Target: ribonuclease VapC from an unclassified Sphingopyxis.

Target sequence: MTTVLDASAILALLLDETGSNIVLDQLADAHLSTVNMSEAIAKLAERGIGTGQVRRQIERLELHIHDFDADQAERAAALRPLTKPFGLSLGDRACLALAQRLGVPVLTSDRRMADAAPAADLQIDTIR

Starting binder sequence: MKKSEEILKEIRKKMSKIIELAMMMEDGEFSKNPENKQLLENIVKILEKQIEKKFEELKEMLEK

In silico complex, binder last:
């Protein structure tokens, strides 16, 4: 099934956290915004892993990586008033904007993302 | 390309990645940081599971 991963989902896979098997099962058709990739790289860099090394390991997984271009920026901005009550970040809205472009569900470990599903008119599934 | 040949190509590609990761883990520079070593081990486990699924697909095709 085709899905978009947020930073929490890709991190669960990379760190073998609860729910990682759900992400693994859908990895062949998974999509990731470069904004969320940047968040994942930064998080692992806090553990002392070089940023280039983290990027190489994400790329080995052969998921579909999408640049955050001007069209995506506009979509993410339009989502802000709809998602503000749920406290979603720019990174969260970049994930949702990609899901809107592709017309596919989001996988996340973040309940605030899942709670925003009706407001964003998206399917958002939790991995745990 | 036959579907079975495509599956085999994907398996070899993933096996090459595992070999590369194993060499990195033997290199003291990459394995000095336990967090980096654990990341590499997690990636190997992911690739191994994907290879297992590809072999199951191949087996089903050859039995038809």
């Amino acid at each position: 099934m085709t899905t978009v991963l947020d930073a929490s989902a890709i991190l669960a896979l990379l760190l073998d956290e609860t729910g990682s098997n759900i992400v693994l099962d859908q990895l062949a058709d998974a999509h990731l915004s470069t904004v969320n990739m940047s968040e994942a790289i930064a998080k692992l860099a806090e553990r002392g892993i070089g940023t280039g090394q983290v990027r190489r390991q994400i790329e080995r997984l052969e998921l579909h990586i999408h640049d955050f271009d001007a069209d995506q920026a506009e979509r993410a901005a339009a989502l802000r008033p709809l998602t503000k009550p749920f406290g979603l970040s720019l990174g969260d809205r970049a994930c949702l904007a990609l899901a809107q472009r592709l017309g596919v569900p989001v996988l996340t470990s973040d309940r605030r993302m899942a709670d925003a599903a009706p407001a964003a008119d998206l399917q958002i599934d939790t991995i745990r | 390309m036959k579907k079975s040949e495509e599956i085999l190509k994907e398996i070899r590609k993933k096996m090459s990645k595992i070999i590369e990761l194993a060499m990195m883990m033997e290199d003291g520079e990459f394995s000095k940081n336990p967090e980096n070593k654990q990341l590499l081990e997690n990636i190997v486990k992911i690739l191994e599971k994907q290879i297992e699924k590809k072999f199951e697909e191949l087996k089903e095709m050859l039995e038809k």

All structures and binding outcomes here are computed by a prediction model; none has been measured in an assay.

## Mutant 1: K17R, N33Q, K45H, K49L

K17, on helix 1, H-bonds to the backbone of the target's R60 and forms a salt bridge with its E62. N33, in the loop before helix 3, H-bonds to the backbone of the target's G48. On helix 3, K45 pairs with the target's D16, while K49 H-bonds to N21 and packs against L24.

The verdict is strongly destabilizing for predicted binding, so the best design so far is still the start. R17 keeps both of K17's contacts and also packs on R60 and E62. L49 still covers L24, but Q33 and H45 hold nothing steadily. The contacts alone don't explain so large a drop, and the four swaps can't be separated.

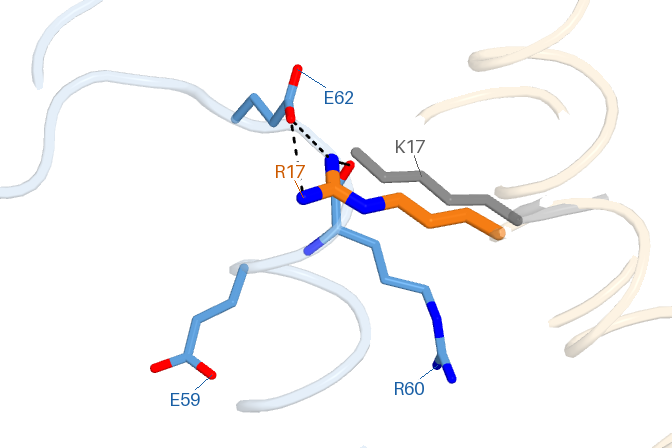
K17R beside the target's E59, R60 and E62, with the old side chain gray, the new one orange and the target's residues blue. Here and below, any dashes link polar atoms that lie close in one sampled model; the description keeps to bonds found in a majority of the models.

## Mutant 2: N36D, K45R, Q50T

All three swaps are on helix 3. N36 packs against the target's I49, K45 forms the salt bridge with D16, and Q50 only grazes L24 and L27.

Scored against the best design so far, this mutant is predicted to be inconsequential, and nothing is carried forward. D36 trades I49 for an H-bond to the target's Q53. R45 loses the D16 contact, and T50 still makes only a glancing one, with L27. Position 36 probably tolerates a polar side chain because Q53 is there to meet it.

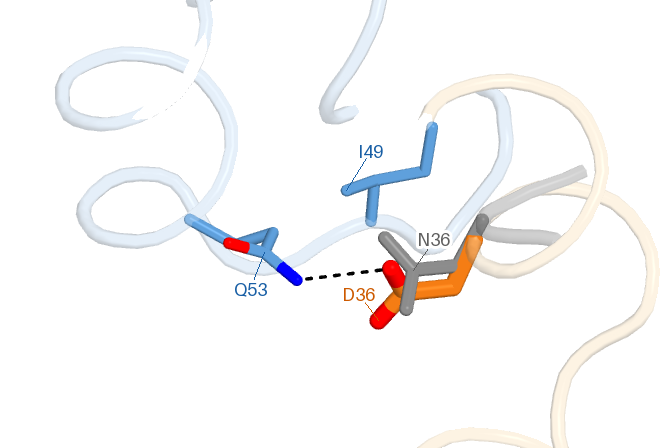
N36D beside the target's I49 and Q53.

## Mutant 3: E20S, E35K, L39R

E20, on helix 1, packs on the target's R60 and forms a salt bridge with it. E35, at the start of helix 3, does the same with R47 and also touches I49. One turn on, L39 packs among L14, I49 and Q57.

With these swaps, the binder's affinity for the target is expected to fall sharply; the starting design stays the best. The model finds no reliable placement for the mutant, so there are no new contacts to read. A likely reason is charge: R39 puts one among nonpolar neighbors, and K35 sets a positive charge facing R47.

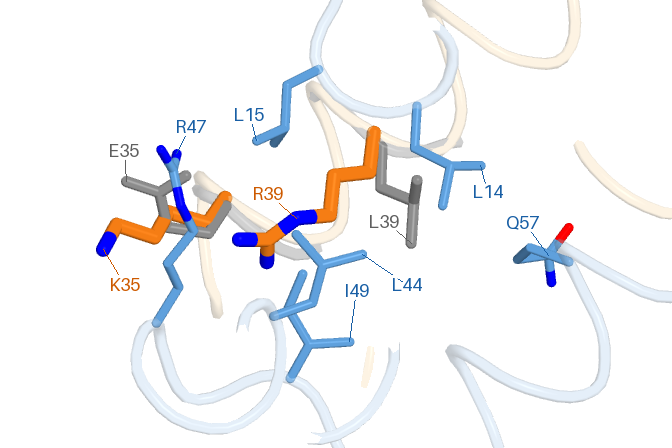
L39R and E35K, laid onto the earlier design's pose, with the target's L14, L15, L44, R47, I49 and Q57.

## Mutant 4: E10D, I43L, I46M

E10, on helix 1, sits near the target's E62, a like charge. On helix 3, I43 packs on the target's Q57 and L61, and I46 packs on L13, L24 and L61.

Compared with the best design so far, the predicted outcome is a large loss, and the swaps are dropped. Again the model gives no trustworthy pose. None of the swaps changes charge or nonpolar character, so the known contacts don't explain the result. Side-chain shape at 43 or 46 may matter, but this mutant can't show which.

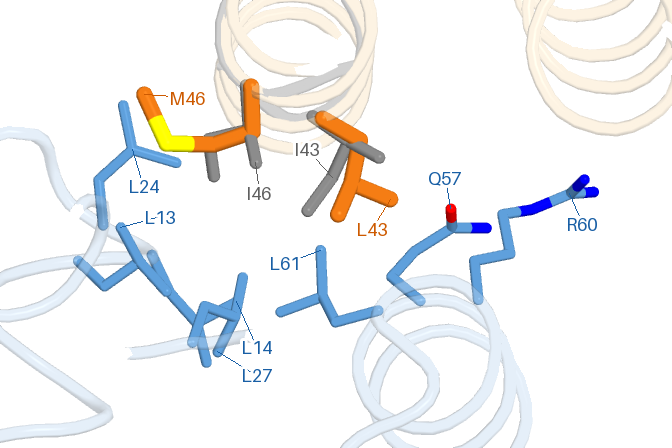
I46M and I43L, laid onto the earlier design's pose, with the target's L13, L14, L24, L27, Q57, R60 and L61.

## Mutant 5: K17R, E35N, I43F, I46V

K17 contacts the target's R60 backbone and E62. E35 pairs with R47 and packs on I49. I43 lies against Q57 and L61, and I46 against L13, L24 and L61.

Modelled in complex with the target, this mutant is seemingly a much weaker binder, and the best design so far is unchanged. No dependable pose comes out. Size is one plausible cause: F43 is bulkier than isoleucine and V46 is smaller, at neighboring positions that both face L61.

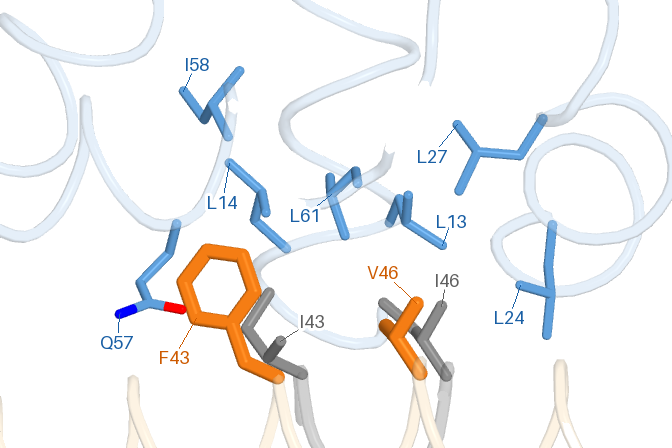
I43F and I46V with the target's L13, L14, L24, L27, Q57, I58 and L61.

## Mutant 6: I7V, N33D, N36Q

I7, on helix 1, has no steady contact with the target. N33 H-bonds to the backbone of the target's G48, and N36 packs on I49.

The verdict is neutral for predicted binding, so the start remains the best design so far. V7 touches nothing either. D33 loses the H-bond and only skims G48 and I49, while Q36 moves its packing from I49 to Q53. F30 on helix 2 loses its own contact with Q53, and K17 now packs on E62. These small exchanges seem to balance out.

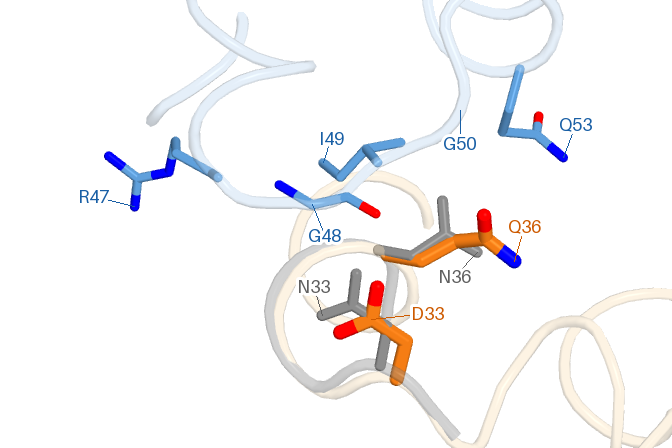
N36Q and N33D with the target's R47, G48, I49, G50 and Q53.

## Mutant 7: K14F, K17S, E20D, E35A

Three swaps are on helix 1: K14 has no steady contact, K17 holds the target's R60 backbone and E62, and E20 packs on and pairs with R60. On helix 3, E35 packs on R47 and I49 and forms a salt bridge with R47.

Scored against the best design so far, this mutant is predicted to be beneficial, and all four swaps are carried forward. F14 packs on the target's E62. S17 gives up E62 but H-bonds to R60 and packs on it, D20 keeps the salt bridge with R60, and A35 still covers R47 and I49. Elsewhere, N33 also reaches the backbone of R47, and K53 reaches that of L24. A small nonpolar side chain probably suits I49, but credit can't be split among the four.

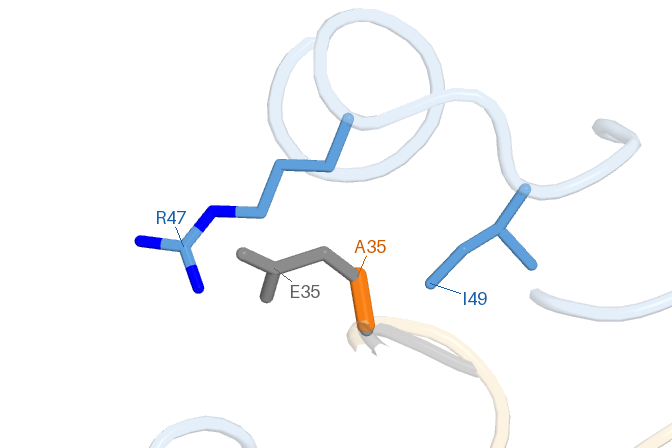
E35A beside the target's R47 and I49.

## Mutant 8: K13M, F14M, N33D, N36Y

In the new best design, K13 on helix 1 forms a salt bridge with the target's E62, and F14 packs on the same residue. N33 H-bonds to the backbone of R47 and G48, and N36 packs on I49.

With these swaps, the binder's affinity for the target is expected to fall; mutant 7 stays the best design so far. M13 makes no steady contact, M14 still packs on E62, and D33 only brushes G48. Y36 gains packing on Q53 and an H-bond to Q57. One likely cost is at position 13, where methionine has no charge to offer E62.

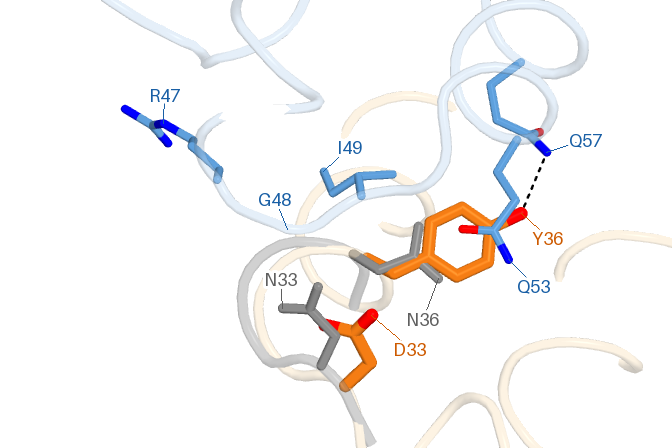
N36Y and N33D with the target's R47, G48, I49, Q53 and Q57.

## Mutant 9: L21Q, M24S, A35G

L21, on helix 1, packs on the target's R60. M24, further along, lightly touches Q53, Q57 and R60. A35 packs on R47 and I49.

Against the best design so far, the predicted outcome is a large loss, and the swaps are dropped. Q21 still packs on R60 and adds H-bonds to Q57 and R60, but S24 touches nothing steadily and G35 only grazes I49. S17 also loses its H-bond to R60. Part of the reason may be that glycine has no side chain to cover R47 and I49.

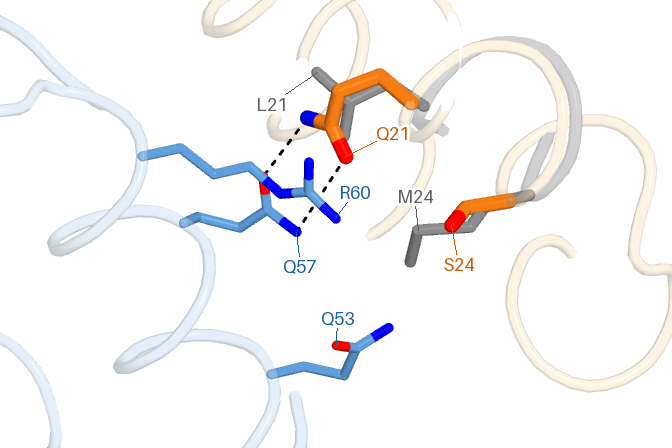
L21Q and M24S with the target's Q53, Q57 and R60.

## Mutant 10: L21I, F30K, A35I, L40I

L21 packs on the target's R60, F30 on Q53, A35 on R47 and I49, and L40, on helix 3, on Q57.

Modelled in complex with the target, this mutant is seemingly a weaker binder, so mutant 7 remains the best design so far. I21 and I35 keep their predecessors' contacts, while K30 and I40 lose theirs. L39 also comes away from I49. The bulkier I35 may crowd this spot, though the combined swaps leave that open.

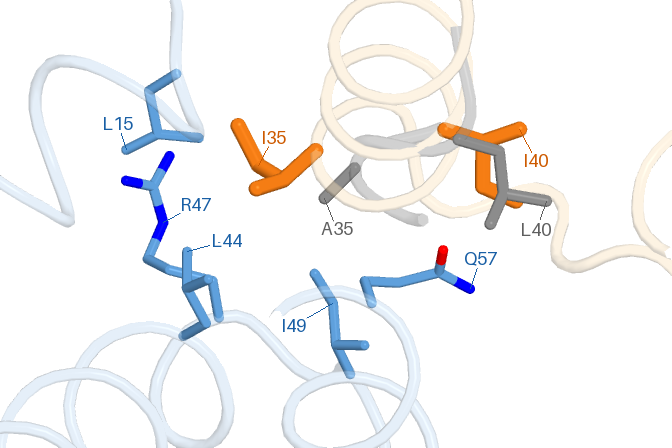
A35I and L40I with the target's L15, L44, R47, I49 and Q57.

## Mutant 11: K13R, E41Q, I43M

K13 forms its salt bridge with the target's E62, E41 on helix 3 touches nothing steadily, and I43 packs on Q57 and L61.

The verdict is neutral for predicted binding, and nothing is carried forward. R13 keeps the salt bridge and adds packing on E62, and M43 extends its packing to R60. Q41 remains without contacts. Against that, L40 loses Q57, I46 loses L61, and E10 now sits close to E62, a like charge. Gains and losses probably cancel.

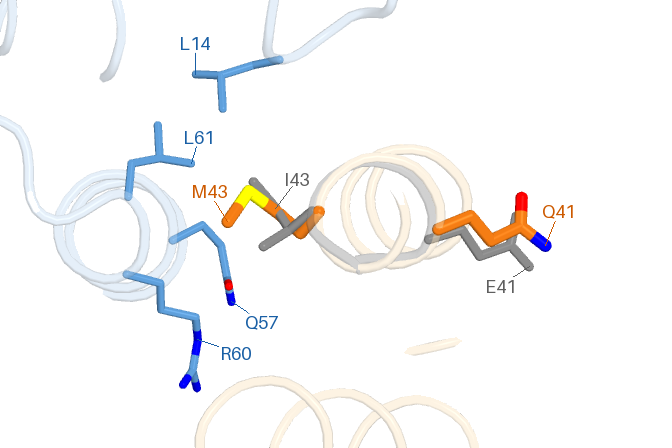
I43M and E41Q with the target's L14, Q57, R60 and L61.

## Mutant 12: N33L, N36S, L40A, K49L

N33 H-bonds to the backbone of the target's R47 and G48. N36 packs on I49, L40 on Q57, and K49 on L24.

Scored against the best design so far, this mutant is predicted to be inconsequential, and mutant 7 stays in place. L33 packs on G48 and I49, S36 H-bonds to Q53, L49 still covers L24, and A40 touches nothing steadily. At position 33, nonpolar packing on I49 may make up for the lost H-bonds.

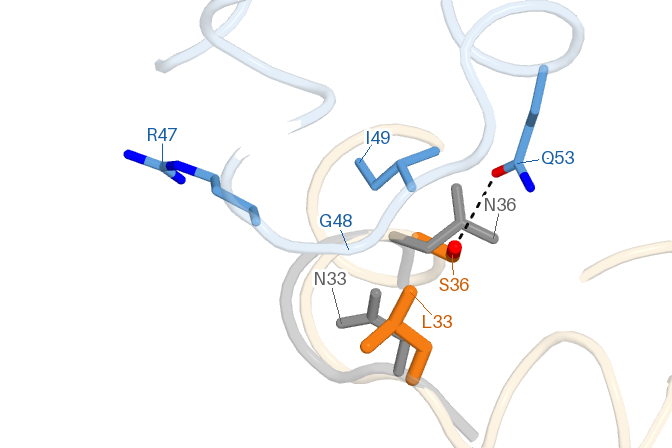
N33L and N36S with the target's R47, G48, I49 and Q53.

## Mutant 13: F30H, L39S, I43E, K53L

F30 packs on the target's Q53. L39 sits among L14, L44, I49 and Q57, and I43 against Q57 and L61. Near the end of helix 3, K53 H-bonds to the backbone of L24 and forms a salt bridge with D25.

With these swaps, the binder's affinity for the target is expected to fall sharply, so the best design so far doesn't change. The model can't place the mutant with confidence. The likeliest trouble is polarity: S39 and E43 replace nonpolar side chains that face leucines.

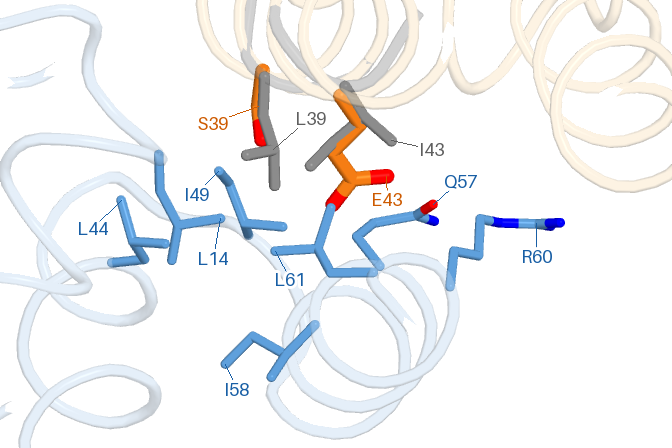
L39S and I43E, laid onto the earlier design's pose, with the target's L14, L44, I49, Q57, I58, R60 and L61.

## Mutant 14: F14Y, M24W, A35V, Q50R

F14 packs on the target's E62, M24 only skims Q53, Q57 and R60, A35 packs on R47 and I49, and Q50 packs on L27.

Compared with the best design so far, the predicted outcome is a loss, and the swaps are dropped. Y14 H-bonds to E62, W24 packs on R56, and V35 keeps A35's contacts. R50 gains the most: packing on L61, an H-bond to its backbone and a salt bridge with E62. Yet D20 loses its salt bridge with R60, and S17 its packing there. Losing that charge pair may outweigh the new contacts.

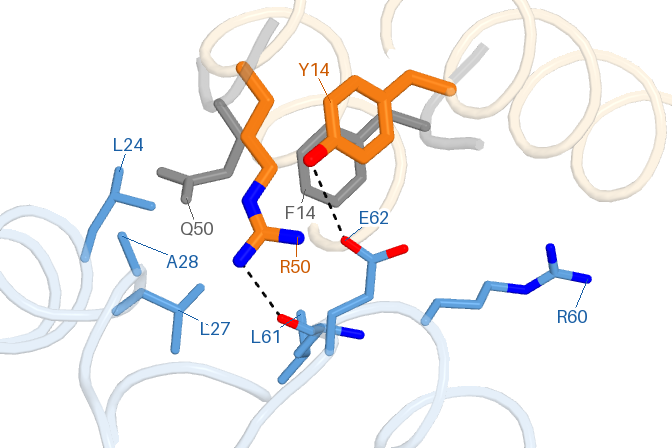
Q50R and F14Y with the target's L24, L27, A28, R60, L61 and E62.

## Mutant 15: L39I, I43R, I46V, K53S

L39 packs on the target's L14, L44, I49 and Q57, I43 on Q57 and L61, and I46 on L13, L24 and L61. K53 holds the L24 backbone and D25.

Modelled in complex with the target, this mutant is seemingly a much weaker binder, and mutant 7 is still the best design so far. No reliable pose emerges. R43 probably hurts by setting a charge against the nonpolar L61, but the other swaps may contribute.

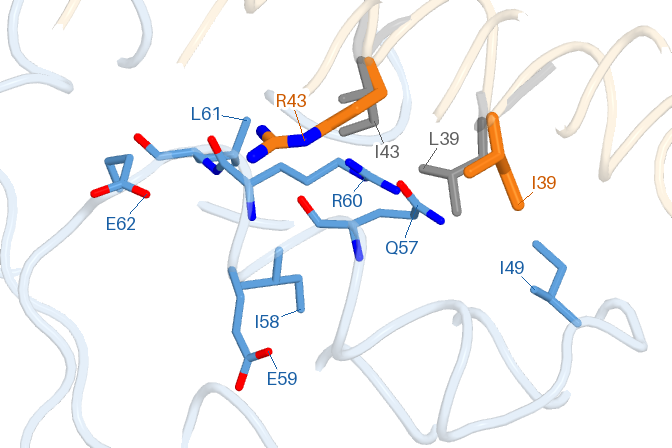
L39I and I43R, laid onto the earlier design's pose, with the target's I49, Q57, I58, E59, R60, L61 and E62.

## Mutant 16: E10L, K13R, I43M

E10 has no steady contact in the best design so far. K13 forms its salt bridge with the target's E62, and I43 packs on Q57 and L61.

The verdict is stabilizing for predicted binding, and all three swaps are carried forward. L10 packs on E62. R13 and M43 make the same contacts as in mutant 11, and L47 on helix 3 now packs on R60. Since K13R and I43M gave no gain alongside E41Q, E10L is the likelier source. It removes a negative charge close to E62.

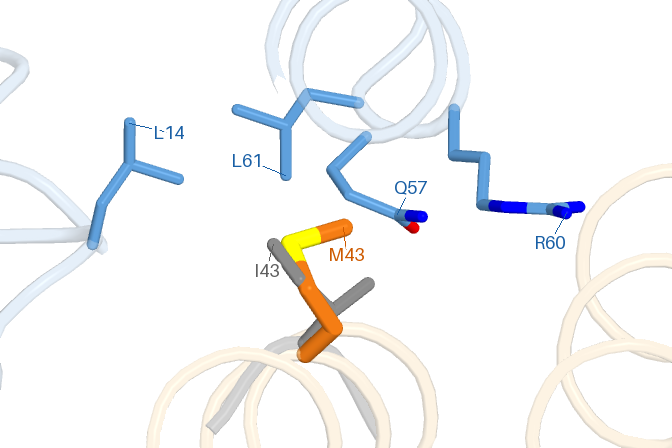
I43M with the target's L14, Q57, R60 and L61.

## Mutant 17: K9G, F30I, K53V

K9, on helix 1, touches nothing steadily. F30 packs on the target's Q53, and K53 holds the L24 backbone and D25.

Scored against the best design so far, now mutant 16, this mutant is predicted to be inconsequential, and nothing is carried forward. None of the three new side chains makes a steady contact. The contacts of F30 and K53 therefore seem to add little here.

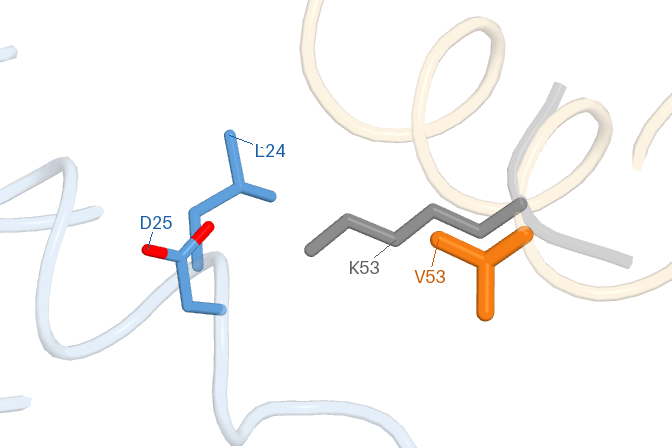
K53V beside the target's L24 and D25.

## Mutant 18: R13K, D20E, N36L, L62Q

R13 packs on and pairs with the target's E62, D20 forms a salt bridge with R60, and N36 packs on I49. L62, near the end of helix 3, has no steady contact.

With these swaps, the binder's affinity for the target is expected to hold steady, so mutant 16 keeps its place. K13 retains the salt bridge without the packing, E20 pairs with both R56 and R60, and L36 packs on I49 and Q53. Q62 touches nothing. Charge is conserved at 13 and 20, which probably helps explain the small effect.

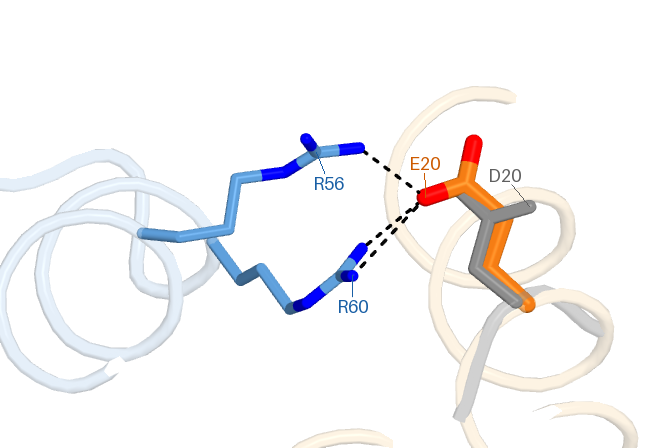
D20E beside the target's R56 and R60.

## Mutant 19: N36L, K49H, K64Q

N36 packs on the target's I49 and K49 on L24. K64, at the end of the chain, touches nothing steadily.

Against the best design so far, the predicted outcome is a wash, and the swaps are dropped. L36 packs on I49 and Q53, H49 still covers L24, and Q64 stays without contacts. K53 loses its H-bond to the L24 backbone while L40 regains Q57, so the changes are probably too small to matter.

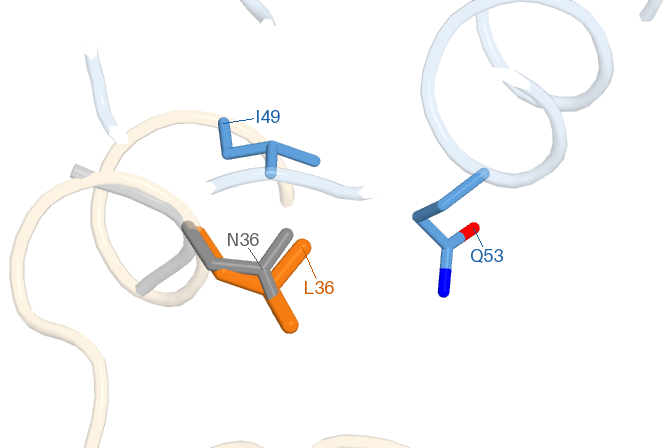
N36L beside the target's I49 and Q53.

## Best design overall

Mutant 16 is the best of the series, with a predicted advantage over the start that is large. It carries K14F, K17S, E20D and E35A from mutant 7, plus E10L, K13R and I43M.

Final binder sequence: MKKSEEILKLIRRFMSSIIDLAMMMEDGEFSKNPANKQLLENMVKILEKQIEKKFEELKEMLEK

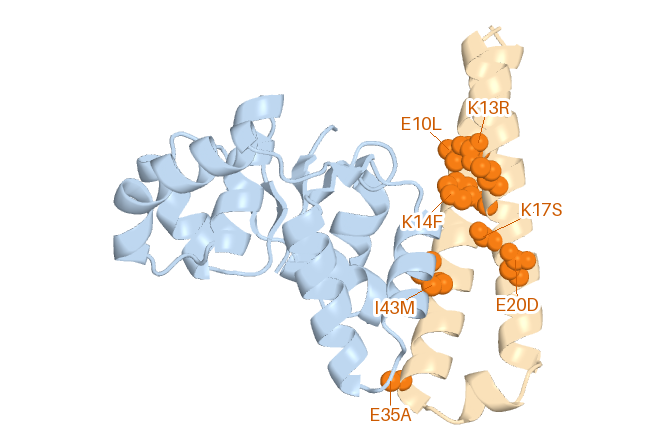
The whole final complex, with the target pale blue, the binder pale orange and the side chains that differ from the start as orange spheres.

## What this target wants from a binder

The predictions favor a nonpolar stripe on helix 3. L39 faces L14, I49 and Q57, and every mutant that changes it (to R, S or I) is predicted far weaker, always alongside other swaps. I46 faces L13 and L24, with the same record for M and V. Position 43 accepts I or M, while mutants with L, F, E or R there do badly. Charge in this stripe is best avoided.

At position 35, facing R47 and I49, alanine is favored. Mutants with G, V, I, N or K all lose ground, though never through that swap alone.

Helix 1 needs charges matched to the target: K or R at 13 for E62, and D or E at 20 for R60. Leucine at 10 looks better than an acid near E62. F14, S17 and L21 belong to the favored set, but their separate contributions aren't resolved.

The edges are forgiving. Position 36 takes D, Q, S or L without a predicted change, and the contacts of N33, L40, K49 and K53 can each be altered or lost at little predicted cost. Effort is better spent on the stripe and the charge pairs than on adding contacts at the rim.